An antibody Fv against a fungal glutaredoxin domain

A tyrosine in a loop, just ahead of a cysteine, a proline and a phenylalanine, is the landmark of this site on a glutaredoxin domain-containing protein from leotiomyceta. The binder was an antibody Fv. Its residues are always marked heavy or light, unmarked residues are the target's, and numbering runs sequentially along each chain, not by an antibody convention. All structures and binding outcomes here were predicted by computation, and none was measured.

Target: MTVPKNKDDAPKEKEQAPETDDHAEAKDELNAILKRAPIIVFSKSYCPFSAKAKSILLKKYSIVPEPYVVELDHHKLGRALQSVLGESTGRRTVPNVLVNGKSIGGGDDVSALDQEDQLASTLKNLGGKWIQEVTRKNQEE

Starting Fv: VH: QVQLVQSGAEVKKPGSSVKVSCKAFGGSVSKLIISWVRQAPGQGLEWMGRIVPALGEINYAQKFQGRVTLIADKSTNTAYMELSSLRSEDTAVYYCAGHEVDDDAGTFDIWGQGTMVTVSS VL: DIQMTQSPSSLSASVGDRVTITCRASQGIYENLAWYQQKPEKAPKSLIYAADELESGVPSRFSGSGSGTDFTLTISSLQPEDFATYYCQQAGLETFTFGGGTKVEIK

Computed backbone of the complex, before any changes:
């Protein structure tokens, strides 16, 4: 399966791609990734919006279990994973931040939640009992 | 289609500064990631730095750190590159270039026409 | 900063020739490499991203390959409009280093 450049200016419909060996493998890999942590950050290493999301989730906040980062540009199934994520979450672009398999959006969405002081509550609500801790590190005593 | 239109050619004395403008048409500068690239006569392309207006983030090439300032002005839909302490080897064509924030390929697929800056006594 | 070493710096070729240009990164960049074409007095044009993906509208005679540190741009059958200077660019970090360029001239 060829994953096109994610530059869609037409209506944002779900893409209907034929099942390929890489696509089926990517579905299995996605399931394995989702078991690693309640919070998954799908990222590309060169993307500034991915870097912002990672900075907030890994540096600004203390989160247990720690968010798990997948750099799609380093992953051999990265193009296929991105296609599967588009199908399953409605978001094909990076970053794509998932909590218990549900996308909460990209870098601008995470930043907005942080600025509105709603990020911790959003993560706890969606992550349920799997999330043990979410606190902002610069929080006063 | 977004277009980038740059300010006109400039002649500068050594030790002065230059500020090149790059105005976006057909789209918002806030929807772009903009780099500045220069090319001395007969030489290759040299990346100077990048600004992400939506995030307010800037990265400079180490060679230009301390001499270059990148600015985005959302109200005029214009990006700027200011290079200070000019010397003769700064004589070059200066390009603004970039891509839309949704384009995660990261290539420079939108280019301004270039601005010739000549530094001479 | 990642250094990009491009070779050759120039070459002469005839219409119909197969042309190969190489680019080496000073450290691994996975497939985060782009290729550009520049004609005299014009801004560069993007040809290839992610090492091997053709930009829209780029003729199929252009192809890219490689990963890690070693990358290749190939023109399978050179056409008159392909006489230009070609640049590789790493895009695997928040900086964007260009190679030194390869000028392709008519023999």
């Amino acid at each position: 399966m060829t994953v096109p450049k994610n530059k869609d200016d037409a209506p944002k419909e779900k893409e209907q791609a034929p099942e390929t060996d890489d696509h089926a493998e990517a579905k299995d890999e996605l399931n394995a990734i989702l078991k690693r942590a309640p919070i998954i950050v799908f990222s590309k290493s060169y993307c500034p919006f991915s870097a912002k999301a990672k900075s907030i989730l890994l540096k600004k906040y203390s989160i247990v279990p720690e968010p798990y980062v997948v750099e799609l540009d380093h992953h051999k199934l990265g193009r296929a994973l991105q296609s599967v994520l588009g199908e399953s979450t409605g978001r094909r672009t990076v970053p794509n931040v998932l909590v218990n398999g549900k996308s909460i959006g990209g870098g601008d969405d995470v930043s907005a939640l942080d600025q509105e002081d709603q990020l911790a509550s959003t993560l706890k609500n969606l992550g349920g009992k799997w999330i043990q801790e979410v606190t902002r590190k610069n929080q006063e005593e | 289609q977004v277009q980038l239109v740059q300010s006109g050619a400039e002649v500068k004395k050594p030790g002065s500064s230059v500020k090149v403008s790059c105005k976006a048409f057909g789209g918002s500068v806030s929807k772009l990631i903009i780099s500045w690239v220069r090319q001395a006569p007969g030489q290759g392309l040299e990346w100077m730095g990048r600004i992400v207006p939506a995030l307010g983030e800037i990265n400079y090439a180490q060679k230009f750190q301390g001499r270059v300032t990148l600015i985005a002005d959302k109200s005029t839909n214009t990006a700027y590159m200011e290079l200070s302490s000019l010397r003769s080897e700064d004589t070059a064509v200066y390009y603004c270039a970039g891509h839309e924030v949704d384009d995660d390929a990261g290539t420079f697929d939108i280019w301004g026409q270039g601005t010739m800056v000549t530094v001479s006594s | 900063d990642i250094q990009m070493t491009q070779s050759p710096s120039s070459l002469s070729a005839s219409v119909g020739d197969r042309v190969t240009i190489t680019c080496r990164a000073s450290q691994g960049i996975y497939e985060n490499l782009a290729w550009y074409q520049q004609k005299p007095e014009k801004a560069p044009k993007s040809l290839i991203y992610a090492a091997d993906e053709l930009e829209s509208g780029v003729p199929s005679r252009f192809s890219g390959s490689g990963s890690g540190t070693d990358f290749t741009l190939t023109i399978s059958s050179l056409q008159p409009e392909d006489f230009a200077t070609y640049y590789c660019q790493q895009a695997g970090l928040e900086t964007f280093t260009f190679g030194g360029g390869t000028k392709v001239e008519i023999k």

At the start, light Asn32 lay against that tyrosine, Tyr46, and hydrogen-bonded to Asp73, while light Tyr30 rested on His74. Heavy Ile33, Arg50, Val52, Ala54, Leu55 and Val101 covered Pro48 and Phe49. Heavy Asp104 formed a salt bridge with Lys44, and light Glu31, Asp52 and Glu53 did so with Arg79. Each variant was built on and compared with the template, meaning the best design so far.

The Fv was first altered by light Asn32→Lys + light Tyr49→Asp, and its predicted grip loosened greatly. The model could not place it reliably. Lysine might seem a natural partner for Asp73, but it is much longer than the asparagine that fitted between Asp73 and Tyr46. Light Tyr49 had no consistent target contact, though a charge at this framework position may have disturbed the Fv itself.

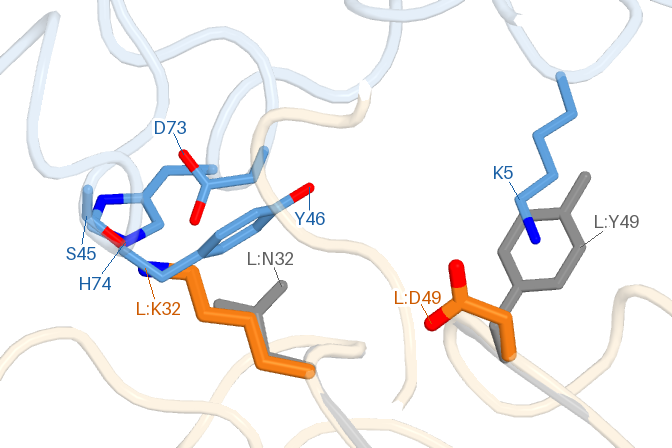
Light Asn32→Lys + light Tyr49→Asp laid onto the template's pose near Tyr46, Asp73 and His74, with old side chains gray, new ones orange and target residues blue. These views use one predicted model apiece and draw its polar contacts as dashes; some don't hold up in repeat predictions, and the text doesn't count them.

Carrying heavy Arg50→His + heavy Ala105→Ser + light Glu53→Tyr, the Fv was predicted to bind better, and it became the template. Heavy position 50, in CDR-H2, lost its contact with Pro48, and heavy Ser105 only grazed Lys7 and Tyr46. Light Tyr53 gave up a salt bridge but stayed against Arg79, whose flat guanidinium group suits an aromatic neighbour. The Fv also resettled, bringing light Leu93 onto Tyr46, Pro48 and Ala51. That hydrophobic contact may explain the gain, although no single change could be credited.

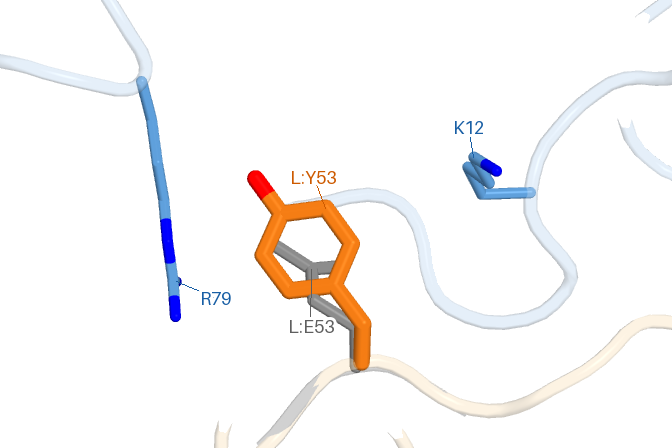
Light Glu53→Tyr near Lys12 and Arg79, with the old binder laid onto the new pose.

By the model's reckoning, heavy Gly106→Glu + light Leu54→Phe + light Leu93→Phe made a far weaker binder. No dependable complex emerged. Heavy Gly106, in CDR-H3, had skimmed Tyr46, and light Leu93, in CDR-L3, had fitted against the same residue, so added bulk on either side could have crowded it. Light Leu54 had had no regular partner.

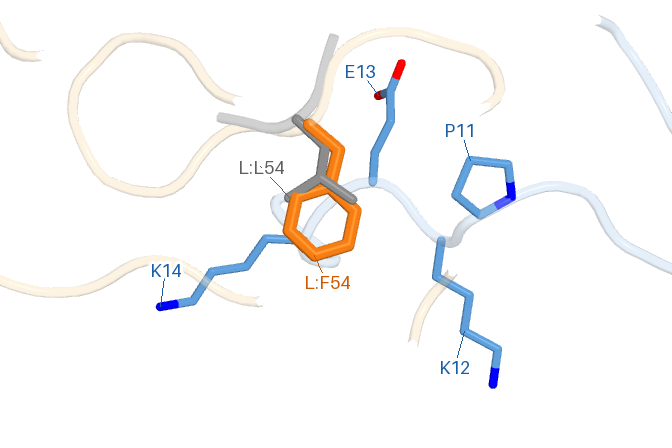
Light Leu54→Phe beside target residues Pro11 to Lys14.

For heavy Asp103→Ile + heavy Gly106→Thr, predicted affinity fell below the template's. Heavy Asp103 had formed a salt bridge with Lys7, albeit near the like-charged Asp8, whereas isoleucine merely brushed Thr93. Threonine made fuller contact with Tyr46, but the Fv moved, and heavy Asp104 lost its packing against Lys44 and its backbone hydrogen bond to Tyr46. The new contact apparently did not repay these losses.

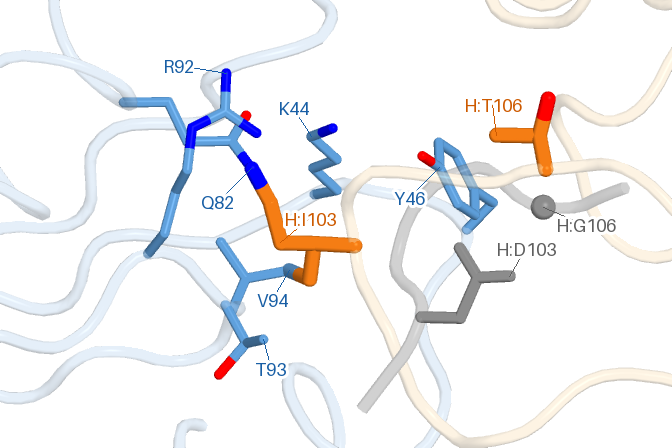
Heavy Asp103→Ile + heavy Gly106→Thr near Lys44, Tyr46 and Thr93, with the old binder laid onto the new pose.

The heavy Asp109→Ser + light Ala91→Phe variant probably bound more strongly, according to the model, and both changes were carried forward. Serine surrendered contact with Lys5 and a salt bridge with Lys7. In CDR-L3, phenylalanine leaned against Tyr46, which alanine had scarcely reached. Covering that ring plausibly mattered more than holding the target's charged N-terminal stretch.

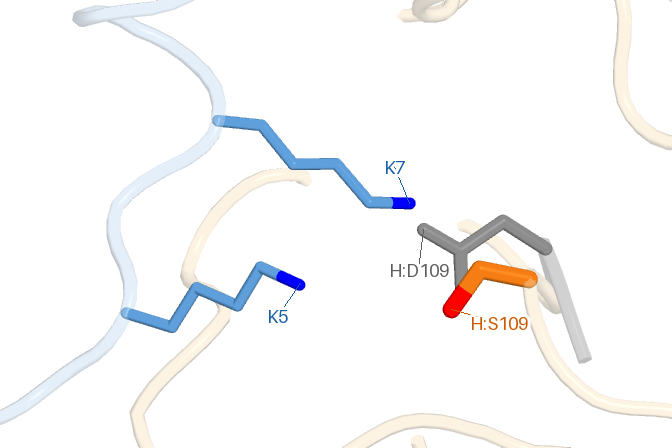
Heavy Asp109→Ser with Lys5 and Lys7.

With heavy Leu55→Val + heavy Gly106→Ala + light Tyr30→Arg, the modelled grip slackened sharply, and the Fv had no trustworthy placement. Valine has less reach than the leucine that had covered Pro48 and Phe49, alanine added a methyl group beside Tyr46, and arginine replaced the ring resting on His74. Any of these could have contributed.

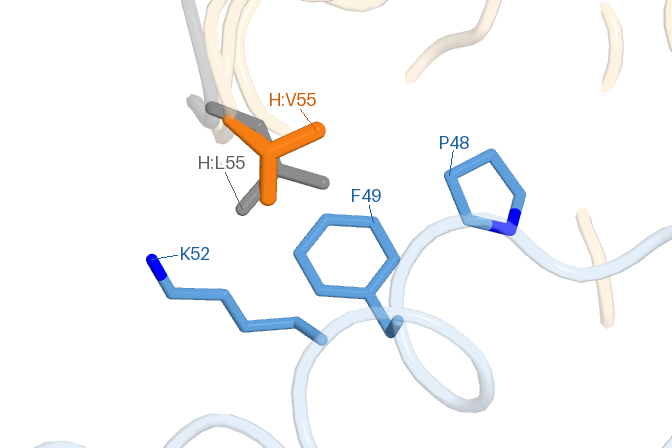
Heavy Leu55→Val laid onto the template's pose near Pro48, Phe49 and Lys52.

Bearing heavy Gly106→Tyr + light Tyr53→Ser, the Fv was expected to bind worse than the template. The new tyrosine spread across Tyr46, Cys47 and Pro48, yet the Fv was displaced and heavy Asp104 again lost its backbone hydrogen bond to Tyr46. Serine, meanwhile, was too short to do more than graze Arg79.

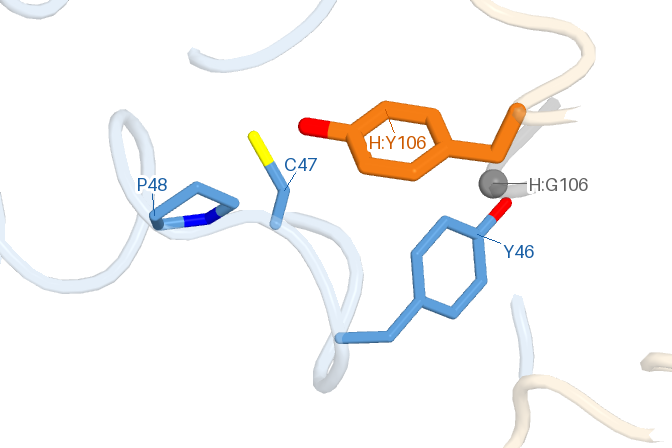
Heavy Gly106→Tyr with Tyr46, Cys47 and Pro48.

The model judged light Asn32→Leu + light Tyr53→Trp + light Leu93→Tyr a much weaker binder. Light Leu32 still met Tyr46 and Asp73 but could not hydrogen-bond to the carboxylate, and light Tyr93 lost the whole patch that leucine had covered. In the altered pose, tryptophan reached Lys5 and Asn6 as well as Arg79, and light Asp52 and Leu54 also engaged Lys5. These N-terminal contacts seemed a poor exchange for those around Tyr46.

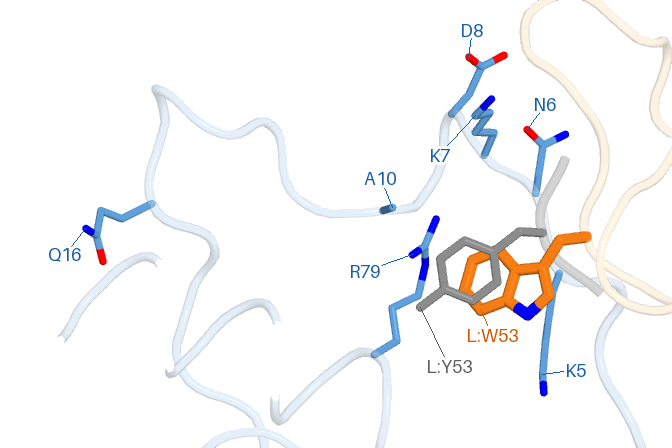
Light Tyr53→Trp with Lys5, Asn6 and Arg79.

With heavy Asp104→Gly + light Phe91→Tyr, computed affinity dropped steeply. The aspartate had paired with Lys44, hydrogen-bonded to Gln82 and nestled against Val94. In the repositioned complex, glycine offered only backbone hydrogen bonds to Lys44 and Tyr46. Light Tyr91 kept its contact with Tyr46, so the missing carboxylate was the likelier cause, though the added hydroxyl was not tested alone.

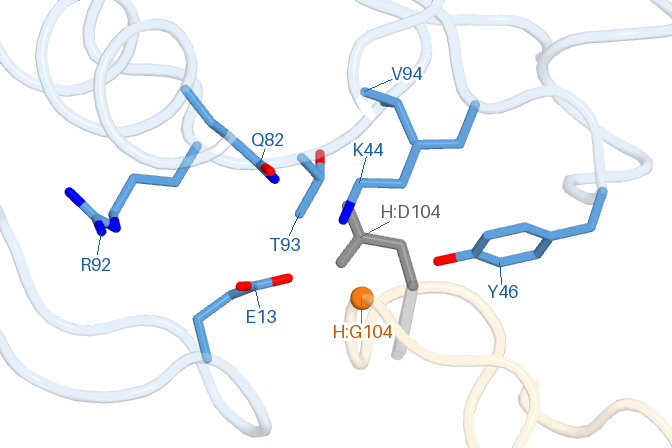
Heavy Asp104→Gly with Lys44, Tyr46, Gln82 and Val94.

The heavy Thr107→Gly + light Phe91→Glu variant probably bound far less strongly, by the same calculations. The Fv sat differently, and glutamate hardly met Tyr46, as might be expected when a charged group replaces a hydrophobic one. Heavy position 107 had no lasting target contact either way, but glycine there may have made CDR-H3 floppier.

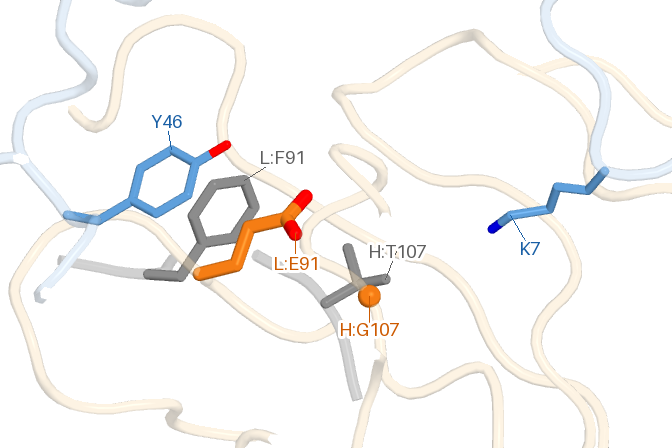
Light Phe91→Glu + heavy Thr107→Gly with Lys7 and Tyr46.

Altered by heavy Gly106→Phe + light Leu54→Gln, the Fv lost much of its predicted grip. Light position 54 merely traded a glancing contact with Lys14 for one with Lys7. Phenylalanine lay against Tyr46 and Pro48, but the Fv shifted and the backbone hydrogen bond from heavy Asp104 to Tyr46 disappeared, as it had with threonine and tyrosine. Glycine may allow a closeness or loop shape that side chains prevent, although each replacement came with other changes.

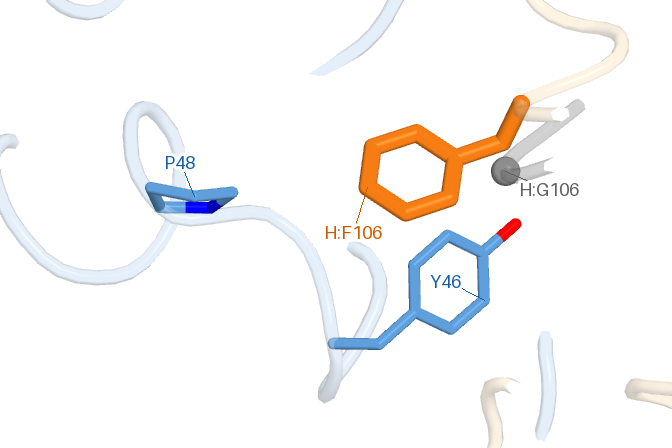
Heavy Gly106→Phe with Tyr46 and Pro48.

Carrying heavy Asp102→Glu + light Tyr30→Leu, the Fv bound far worse in the model. The longer glutamate gained a hydrogen bond to Thr93, and leucine still lay against His74, so the contacts did not explain the fall. Perhaps the histidine ring was better matched by another flat ring.

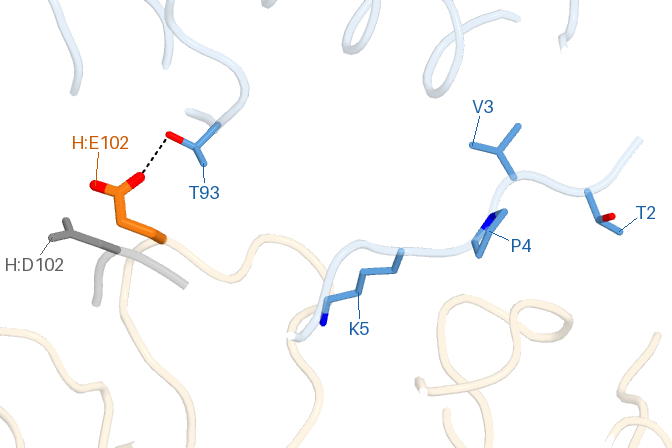
Heavy Asp102→Glu with Thr93 and target residues Thr2 to Lys5.

By the model's reckoning, light Ala50→Ser + light Phe91→Ile was a stronger binder, and it became the template. Light position 50, in CDR-L2, kept its backbone hydrogen bond to Arg79, and isoleucine took over the packing against Tyr46, showing that this contact did not require an aromatic ring. The partners were unchanged, so the reason for the gain was unclear. A more compact side chain may have seated better as the Fv readjusted.

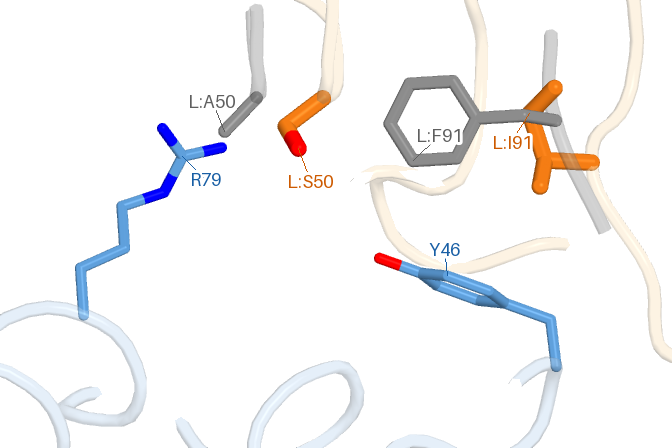
Light Phe91→Ile + light Ala50→Ser with Tyr46 and Arg79.

For heavy Ser105→Val + light Tyr30→Leu, expected affinity was greatly diminished, and the model settled on no convincing arrangement. Valine put a branched, nonpolar group where serine had lightly touched Lys7 and Tyr46. Light Leu30 had now featured in both this decline and an earlier one, which cast suspicion on losing the ring at His74 without proving it responsible.

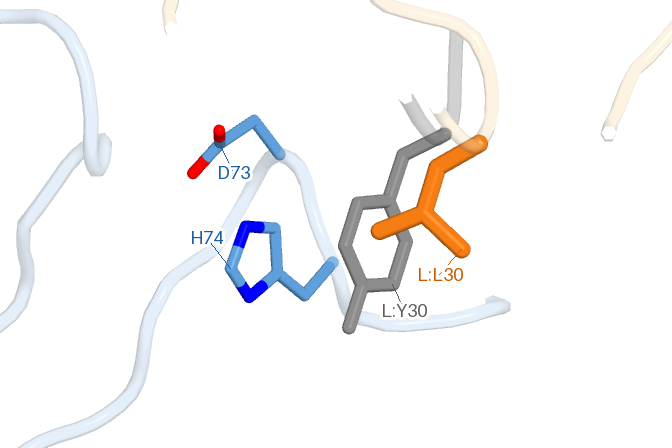
Light Tyr30→Leu laid onto the template's pose near Asp73 and His74.

The heavy Ala54→Asn + heavy Ser105→Thr + light Leu93→Phe variant probably bound much more weakly, the model indicated. Asparagine stayed against Phe49, a polar group beside a nonpolar ring, and threonine gained a backbone hydrogen bond to Tyr46. As the Fv moved, light Phe93 met Ser45 and Tyr46 but left Pro48 and Ala51, suggesting that a rigid ring could not follow that surface as leucine had.

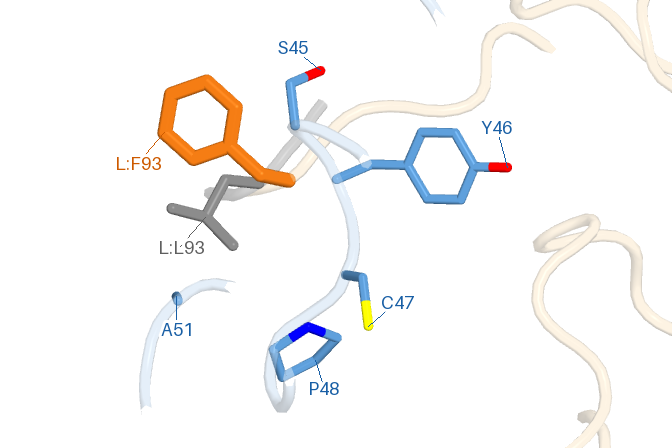
Light Leu93→Phe with Ser45, Tyr46, Pro48 and Ala51.

The Fv was altered by light Tyr53→His + light Leu93→Val, and its predicted hold loosened. Histidine preserved both the packing and the hydrogen bond that tyrosine by now made with Arg79. Valine, in a changed pose, no longer kept contact with Tyr46, Pro48 or Ala51. Its shorter reach was the more plausible explanation.

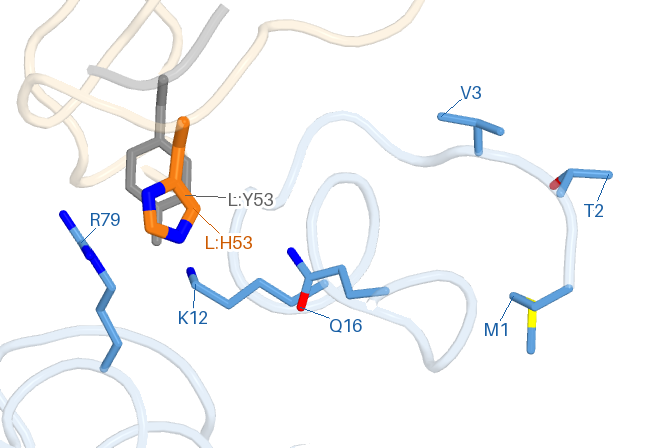
Light Tyr53→His with Arg79, Lys12 and Gln16.

Bearing light Tyr30→Asp + light Ser50→Thr, the Fv was computed to bind far worse than the template. Aspartate stayed against His74 and added a hydrogen bond, but it offered less surface than tyrosine and brought negative charge near Asp73. Threonine lost the backbone hydrogen bond to Arg79, perhaps because its branch nudged the loop.

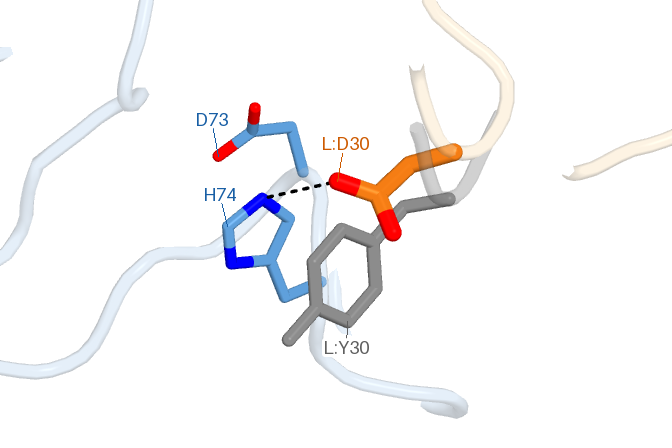
Light Tyr30→Asp with Asp73 and His74.

The best design overall was therefore the template established by light Ala50→Ser + light Phe91→Ile. It differed from the start by heavy Arg50→His + heavy Ala105→Ser + heavy Asp109→Ser + light Ala50→Ser + light Glu53→Tyr + light Ala91→Ile. It was predicted to bind far better than the starting Fv, with a confidently modelled interface.

Final Fv: VH: QVQLVQSGAEVKKPGSSVKVSCKAFGGSVSKLIISWVRQAPGQGLEWMGHIVPALGEINYAQKFQGRVTLIADKSTNTAYMELSSLRSEDTAVYYCAGHEVDDDSGTFSIWGQGTMVTVSS VL: DIQMTQSPSSLSASVGDRVTITCRASQGIYENLAWYQQKPEKAPKSLIYSADYLESGVPSRFSGSGSGTDFTLTISSLQPEDFATYYCQQIGLETFTFGGGTKVEIK

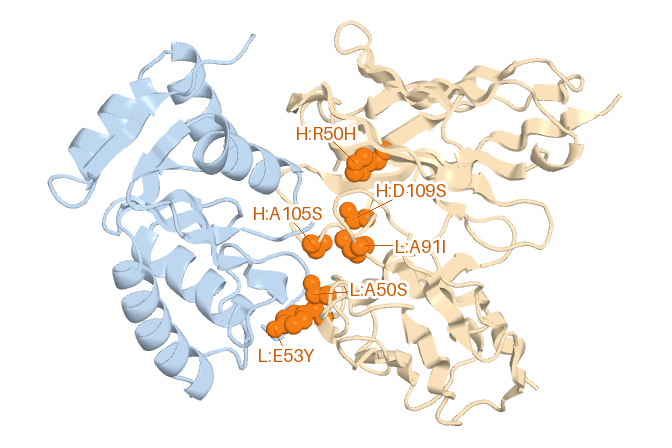
The whole final complex, with the target pale blue, the binder pale orange and side chains that differ from the start as orange spheres.

Because changes always came in groups, the lessons for single positions remain inferences. The predictions favored enclosing Tyr46 with well-fitted hydrophobic side chains: isoleucine at light 91, and leucine at light 93, which also reached Pro48 and Ala51. Light Asn32 completed that enclosure while hydrogen-bonding to Asp73. Pro48 and Phe49 stayed covered by the aliphatic heavy Ile33, Val52, Ala54, Leu55 and Val101.

Around this core, the predictions favored aspartate at heavy 104 for Lys44, Gln82 and Val94, and tyrosine at light 30 for His74. Arg79 was best served by a mixture of salt bridges from light Glu31 and Asp52, a backbone hydrogen bond from light Ser50, and the ring of light Tyr53.

They disfavored any side chain tried at heavy 106, branching at heavy 105, charge at light 91, and aromatic or shorter replacements at light 93. Above all, they gave no support to gaining contacts, whether at the N-terminus or on Tyr46 itself, at the expense of those made by heavy Asp104 and light Leu93.